Client: Which surface of Septin 2 does this minibinder cover?

Target sequence: MVAYCCLIQFQQQPAQFTNPETPGYVGFANLPNQVHRKSVKKGFEFTLMVVGESGLGKSTLINSLFLTDLYPERIIPGAAEKIERTVQIEASTVEIEERGVKLRLTVVDTPGYGDAINCRDCFKTIISYIDEQFERYLHDESGLNRRHIIDNRVHCCFYFISPFGHGLKPLDVEFMKAIHNKVNIVPVIAKADTLSLKERERLKKRILDEIEEHGIKIYHLPDAESDEDEDFKEQTRLLKASIPFCVVGSNQLIEAKGKKVRGRLYPWGVVEVENPEHNDFLKLRTMLM

Starting binder: KELEALLAVLEALLERLEAADDPEEAASLIIFLLFLIAIAQQRGDRGGDSGPINRIWKRLWRALFRFRRRRRRRRTRRRRRRRRRRRRRRRRR

Co-folded model of the target and the binder:
């Protein structure tokens, strides 16, 4: 396991930190009570699990959405390091900080999931990992050493669905049902560039119908309230209709306007990395997350 | 107790986001807020549309939409300024 620190600009001179605080600084000194200050001082932990077959673009998506674009040159090495074809649980941790609030982000990759040799075993291995993190947290909370409780519970699972099937496989349904009460599931259709627009829409509908048929709970965006303006309501509707997200299998050269450019495909279109007309779109993709 | 601290941090960061003018600064703060909201959802009982976590979530989405709307207006003003400058240059020629 390799941890990378995100670079966050700090003034490291103690005398300057005794000056009046800048607007917007949130650290533990600005919080209203002592209990809140102690919790913020320890920081927060978030664990994202990524499940899916090798080669579906899992690490590329994670790096482009969460780490690479916000904290350049930070790559999650566990997602790229693979020793065997059997299922392994690989975790990589980075610490990020905003306005004096620390967050320890752990990305858990599952190399070998869905390989033909031991699909049932990889399912069991992943479920056991999730359950072990819950049991460790409950044990630590119940009293042996509360000062150093580390919350490694898996909160969110990006579940990568193959674009080549007819919807969810039986293993997909079994896995999602086993974890949907413990983990927020975000379904993702991998390698959507291999599908026509009609095929994407058909597959999205099929997957959503199967999720409903099996009573699987997935991540839901909140609804717009009736007192919101019409533009906000329309944007919320369009974003909700984008789930499950279709993503490109890799961050490769793509053709745009007769040129080959490096870009990413999102539910709303292609975003060119170096096009000045798309600079604001790069920032807007983080808003849609 | 930890949930109360997390909610207080979320509210403070949302106030900073709502006041932010720089879209790049806002983008990193938005991603950070998304992680904290996910933590709060795991620890808290979901209160439906009226719960504190859901209100925080909706404030985040309104802040995002405000940045999109402000950017569209600024681009329109820049395009109008460029068109006026091109008209002035063409009249001088």
């Amino acid at each position: 396991m390799v941890a990378y620190c995100c670079l966050i600009q700090f003034q490291q001179q103690p005398a300057q930190f005794t000056n009046p605080e800048t607007p917007g600084y949130v650290g533990f000194a600005n919080l209203p009570n002592q209990v809140h200050r102690k919790s913020v001082k320890k920081g927060f932990e978030f664990t994202l699990m990524v499940v899916g077959e090798s080669g579906l673009g899992k690490s590329t998506l994670i790096n482009s959405l969460f780490l690479t674009d916000l904290y350049p040159e930070r790559i999650i090495p566990g997602a790229a390091e693979k020793i065997e074809r059997t299922v392994q649980i690989e975790a990589s941790t980075v610490e990020i900080e905003e306005r004096g609030v620390k967050l320890r982000l752990t990305v858990v990759d599952t190399p070998g999931y869905g390989d033909a040799i031991n699909c049932r075993d990889c399912f069991k291995t992943i479920i056991s990992y999730i359950d072990e993190q819950f049991e460790r947290y409950l044990h630590d909370e119940s009293g042996l050493n509360r000062r150093h409780i580390i919350d490694n519970r898996v909160h969110c699972c990006f579940y990568f669905i193959s674009p080549f099937g007819h919807g969810l496989k039986p293993l997909d349904v079994e896995f999602m049902k086993a974890i949907h009460n413990k983990v927020n599931i975000v379904p993702v259709i991998a390698k959507a560039d291999t599908l026509s627009l009609k095929e994407r829409e058909r597959l999205k509908k099929r997957i959503l119908d199967e999720i409903e048929e099996h009573g699987i709970k997935i991540y839901h965006l909140p609804d717009a309230e009736s007192d919101e303006d019409e533009d906000f309501k329309e944007q919320t509707r369009l974003l909700k209709a984008s789930i499950p997200f279709c993503v490109v299998g890799s961050n490769q050269l793509i053709e745009a306007k007769g040129k080959k450019v490096r870009g990413r495909l999102y539910p709303w279109g292609v975003v060119e990395v170096e096009n000045p007309e798309h600079n604001d779109f790069l920032k807007l993709r983080t808003m849609l997350m | 107790k930890e949930l109360e601290a997390l909610l207080a941090v979320l509210e403070a960061l949302l106030e900073r986001l709502e006041a932010a003018d720089d879209p790049e600064e806002a983008a990193s703060l938005i991603i950070f807020l998304l992680f904290l909201i996910a933590i709060a959802q795991q620890r808290g009982d979901r209160g439906g549309d009226s719960g504190p976590i859901n209100r925080i979530w909706k404030r985040l989405w309104r802040a995002l939409f405000r940045f999109r709307r402000r950017r569209r207006r600024r681009r329109t003003r820049r395009r109008r300024r460029r068109r006026r400058r091109r008209r002035r240059r063409r009249r001088r020629r």

Consultant: Its first two helices cover a largely hydrophobic face, including target Phe44, Phe46, Ile96 and Leu103. The third lies along the stretch from target Tyr219 to Leu239, which mixes nonpolar and acidic residues. All structures and binding outcomes here are computed, not measured.

Client: What does F65E do? Binder Phe65, in the third helix, rests against target Asp231, Phe232 and Gln235.

Consultant: It scores far below the starting design, our incumbent, and has no reliable placement. Glutamate probably sacrifices aromatic packing while bringing negative charge to an acidic patch.

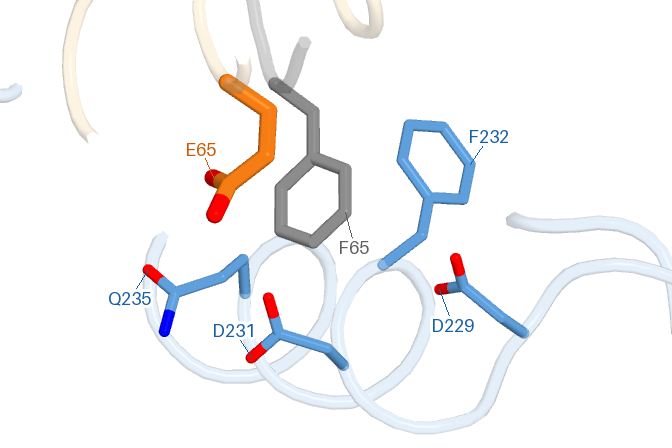
F65E near target Asp231, Phe232 and Gln235, with the old side chain gray, the new one orange and target residues blue. Throughout, dashed lines are the polar contacts of just the one model drawn; the text goes by what most predictions agree on, which may be fewer bonds.

Client: And F32W? In the second helix, Phe32 nestles among target Ile96, Glu97, Glu98, Val101 and Leu103.

Consultant: The modelled interaction gets much weaker. The binding geometry becomes uncertain, perhaps because the larger indole cannot fit a site that accommodates a phenyl ring.

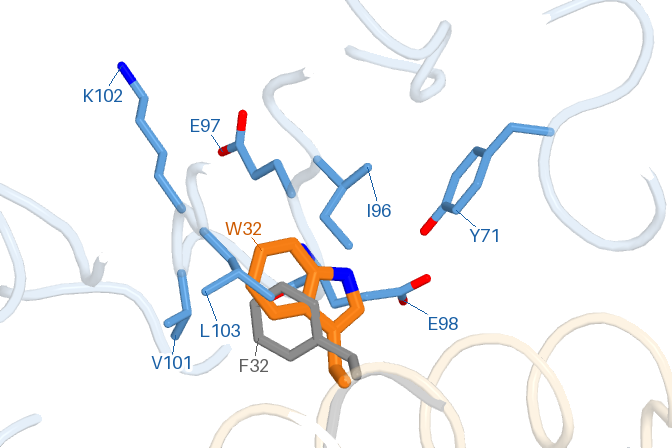
F32W overlaid on the earlier pose, beside target Ile96, Val101 and Leu103.

Client: What about E2S+R43G? Glu2, in the first helix, grazes target Ser39 and Tyr137. Arg43, in the second, pairs with target Asp151 but sits near the like-charged target Arg153.

Consultant: This variant ranks far lower, without a dependable pose. Losing the salt bridge or loosening the helix with glycine could be responsible, though the two swaps' effects cannot be separated.

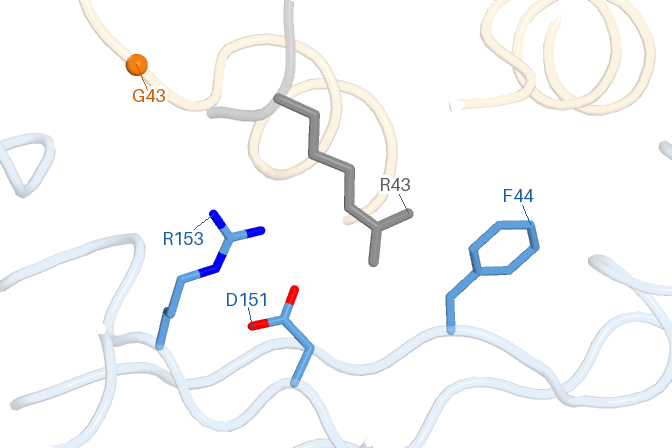
R43G overlaid on the earlier pose, with target Phe44, Asp151 and Arg153.

Client: How does L6F+S28F fare? Leu6, in the first helix, touches target Phe44, while Ser28, in the second, hydrogen-bonds to target Glu98.

Consultant: It is greatly inferior by the score. No convincing arrangement emerges. Either new ring might crowd the interface, and phenylalanine cannot replace serine's hydrogen bond.

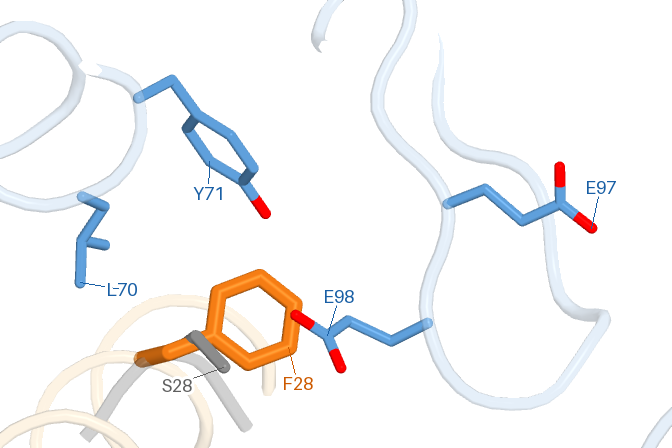
S28F overlaid on the earlier pose, near target Leu70, Tyr71 and Glu98.

Client: And A12I+L36F? Ala12, in the first helix, meets target Val26; Leu36, in the second, meets target Phe44.

Consultant: The pair scores below the incumbent. Its placement is unresolved, so crowding from the added bulk is only a guess, and neither swap can be singled out.

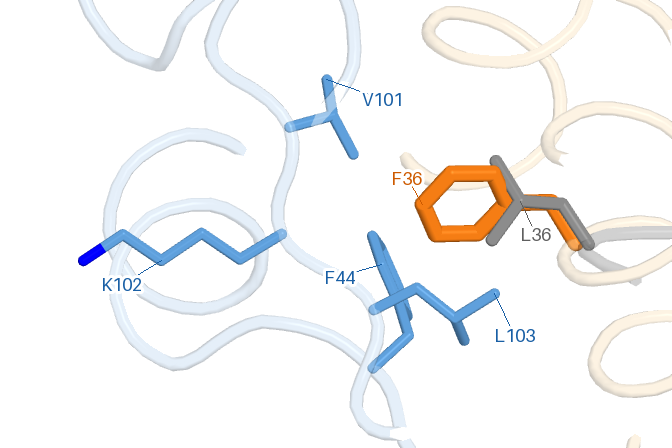
L36F overlaid on the earlier pose, beside target Phe44, Val101 and Leu103.

Client: What happens with W57R+F65Y in the third helix? Trp57 lies against target Tyr219, Leu221 and Pro222, and Phe65 against the patch around target Phe232.

Consultant: That is computed to be highly unfavorable, leaving no trustworthy pose. Arginine gives up a broad aromatic surface, and tyrosine adds a hydroxyl that may be awkward to bury. Either could matter.

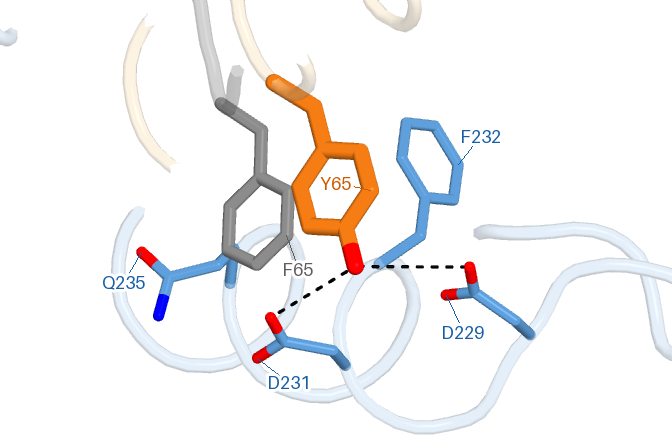
F65Y with target Asp229, Asp231, Phe232 and Gln235.

Client: What about S28V alone, replacing the serine that hydrogen-bonds to target Glu98?

Consultant: It ranks much lower, so the starting design is still the incumbent. Its contacts cannot be read with confidence, but valine offers the carboxylate no partner, and its branched shape is less suited to a helix.

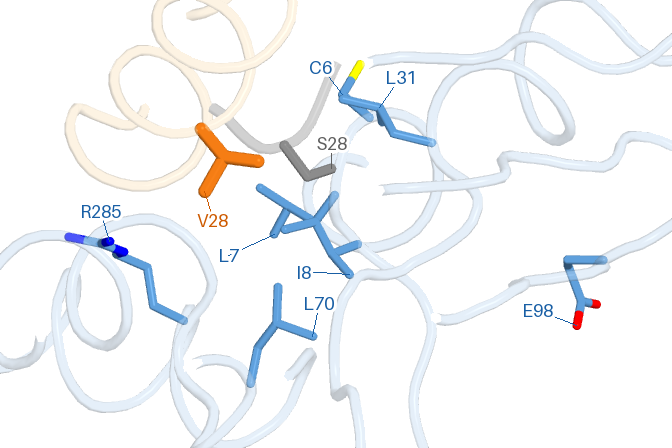
S28V near target Leu7, Leu70 and Glu98.

Client: And S28R, at that same position facing target Glu98?

Consultant: The modelled interaction gets stronger, and this variant becomes the incumbent. Arg28 lies against target Glu98 and forms a salt bridge with it; elsewhere, binder Trp61 gains a hydrogen bond to target Thr236. Taken with the valine and phenylalanine variants, this suggests the site prefers a polar partner, especially a positive one.

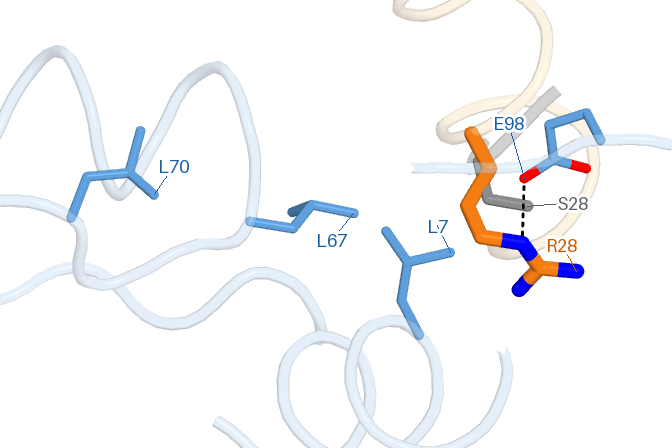
S28R with target Leu67, Leu70 and Glu98.

Client: What does A38M do? Ala38, in the second helix, touches target Phe46.

Consultant: It scores above the incumbent and is carried forward with S28R. Met38 keeps that contact and reaches target Cys156 and Tyr219, probably filling space alanine leaves empty. Binder Lys58 and Phe67 gain packing on target Glu225 and Leu288, respectively. Meanwhile, binder Ile39 loses target Glu45, and binder Arg62 loses a salt bridge to target Glu225.

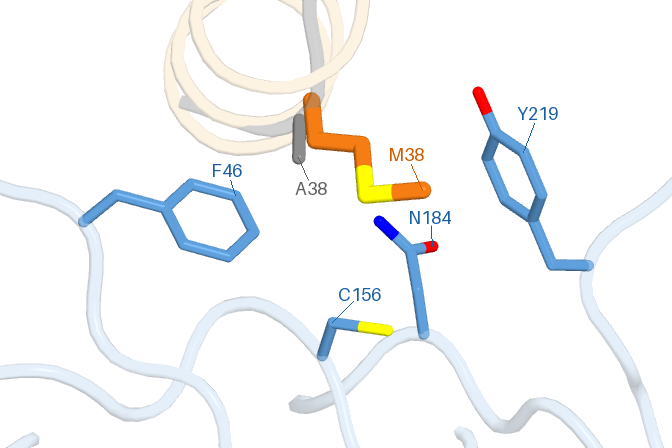
A38M among target Phe46, Cys156, Asn184 and Tyr219.

Client: And E24R? Glu24, in the second helix, has no consistent target contact.

Consultant: The ranking is essentially unchanged, and the incumbent stays. Arg24 only brushes target Leu70, while contact with target Leu288 passes from binder Phe67 to Ile31. The position seems too peripheral for its charge to matter.

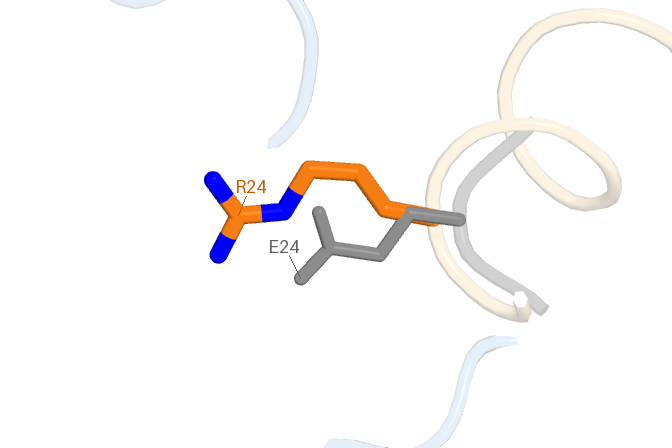
E24R, with no target residue near enough to be drawn.

Client: How about M38V? The methionine spans target Phe46, Cys156 and Tyr219.

Consultant: It scores about level, so methionine remains. Val38 touches target Phe46, His155 and Tyr219, though the packing gained by binder Lys58 and Phe67 disappears. Both side chains reach target Tyr219, which may matter more than their exact shape.

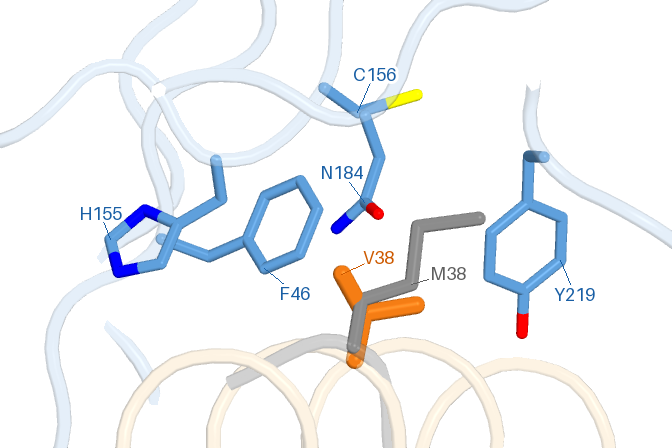
M38V beside target Phe46, His155, Cys156 and Tyr219.

Client: What about A27E? Ala27, in the second helix, only skims target Leu70 and Leu288.

Consultant: It is computed to be roughly neutral and is not kept. Glu27 forms a salt bridge with target Arg285 and touches target Met289. Binder Arg68 gains target Leu288, but binder Arg28 loses target Tyr71 and binder Trp57 loses target Leu221. The gains and losses may cancel.

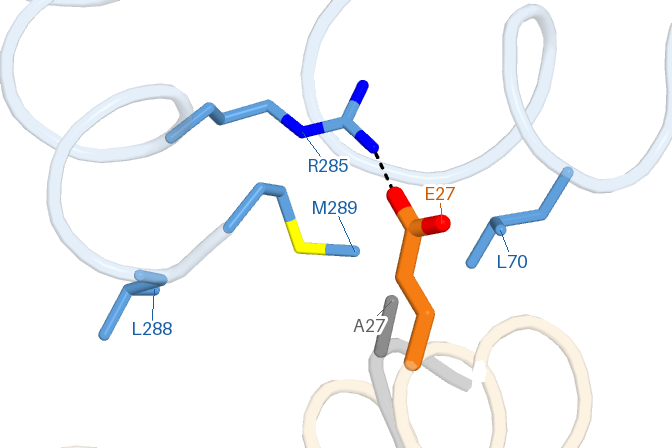
A27E near target Leu70, Arg285, Leu288 and Met289.

Client: And E2V? In the incumbent, Glu2 makes a salt bridge with target Lys42.

Consultant: The modelled interaction hardly changes, and glutamate stays. Val2 makes only glancing contact with target Ser39, while binder Arg43 gains a hydrogen bond to target Tyr137. A salt bridge at the binder's tip probably contributes little.

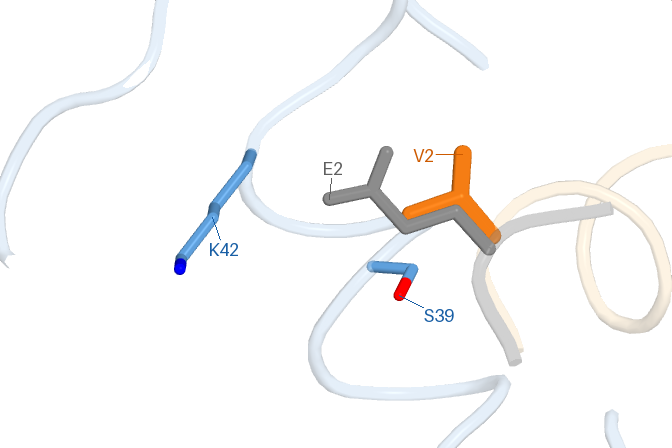
E2V with target Ser39 and Lys42.

Client: How does F35M+Q42M fare in the second helix? Phe35 contacts target Phe46, Phe66, Ile96, Leu103 and Leu105. Gln42 rests on target Arg153 and His155, hydrogen-bonding to that histidine and to the backbone of target Val154 and Lys182.

Consultant: The pair is superior by the score and joins the incumbent. Met35 retains target Phe46, Phe66 and Leu103; Met42 keeps glutamine's packing without its hydrogen bonds. Binder Leu36 gains target Leu103, and binder Arg43 no longer sits close to target Arg153. Flexible side chains and less repulsion might help, but the contacts do not clearly explain the result, and neither swap can take sole credit.

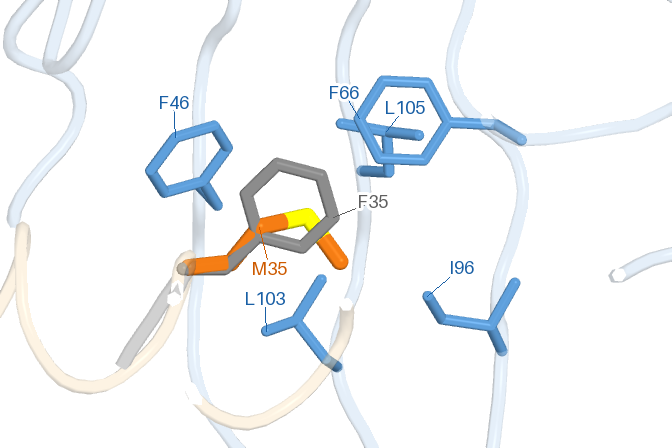
F35M among target Phe46, Phe66, Ile96, Leu103 and Leu105.

Client: And I31G? Ile31, in the second helix, sits against target Phe66 and Leu70.

Consultant: It ranks lower and is dropped. The binder shifts, leaving Gly31 in faint contact with target Cys6 and Leu7, while binder Met42 picks up target Phe134. Glycine likely removes a hydrophobic support and makes the helix more flexible.

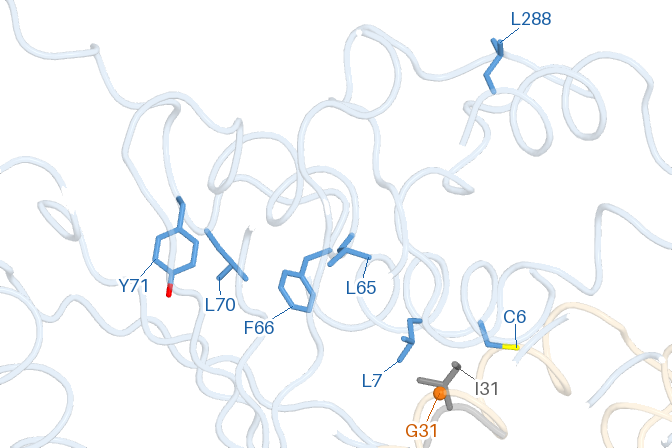
I31G near target Cys6, Leu7, Phe66 and Leu70.

Client: Which design ranks highest overall?

Consultant: The one carrying S28R+F35M+A38M+Q42M. It scores far above the start and has a confidently predicted interface.

Its sequence: KELEALLAVLEALLERLEAADDPEEAARLIIFLLMLIMIAQMRGDRGGDSGPINRIWKRLWRALFRFRRRRRRRRTRRRRRRRRRRRRRRRRR

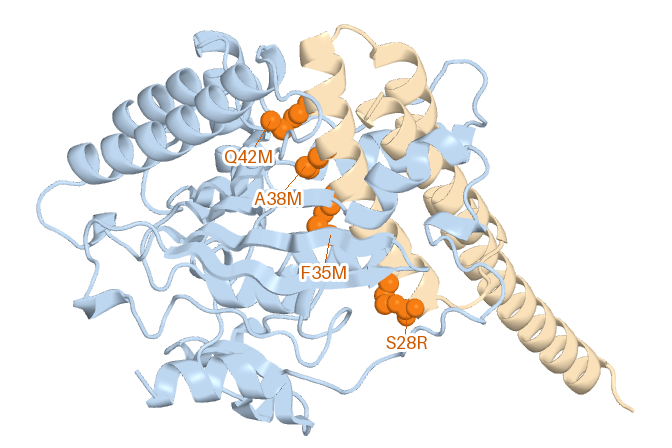
The final complex, with the target pale blue, the binder pale orange and side chains that differ from the start as orange spheres.

Client: So what does this target want from a binder?

Consultant: The predictions favor a second helix with a closely fitted hydrophobic face: Ile31 against target Phe66 and Leu70, Phe32 against the strands around target Ile96 and Leu103, and methionine or valine at 38, reaching from target Phe46 to Tyr219. Methionines at binder positions 35 and 42 are favored as a pair, and arginine at 28 complements target Glu98. The best design also keeps binder Arg43 opposite target Asp151. In its third helix, Trp57, Trp61 and Phe65 supply aromatic packing, flanked by positive residues facing the target's acidic stretch.

They disfavor tryptophan at binder position 32, glutamate at 65, valine at 28 and glycine at 31. Extra bulk at 6, 12 or 36, and loss of Arg43 or Trp57, are suspect too, though seen only in paired swaps. Charge changes at the fringe positions 2, 24 and 27 make little predicted difference, even when a new salt bridge appears.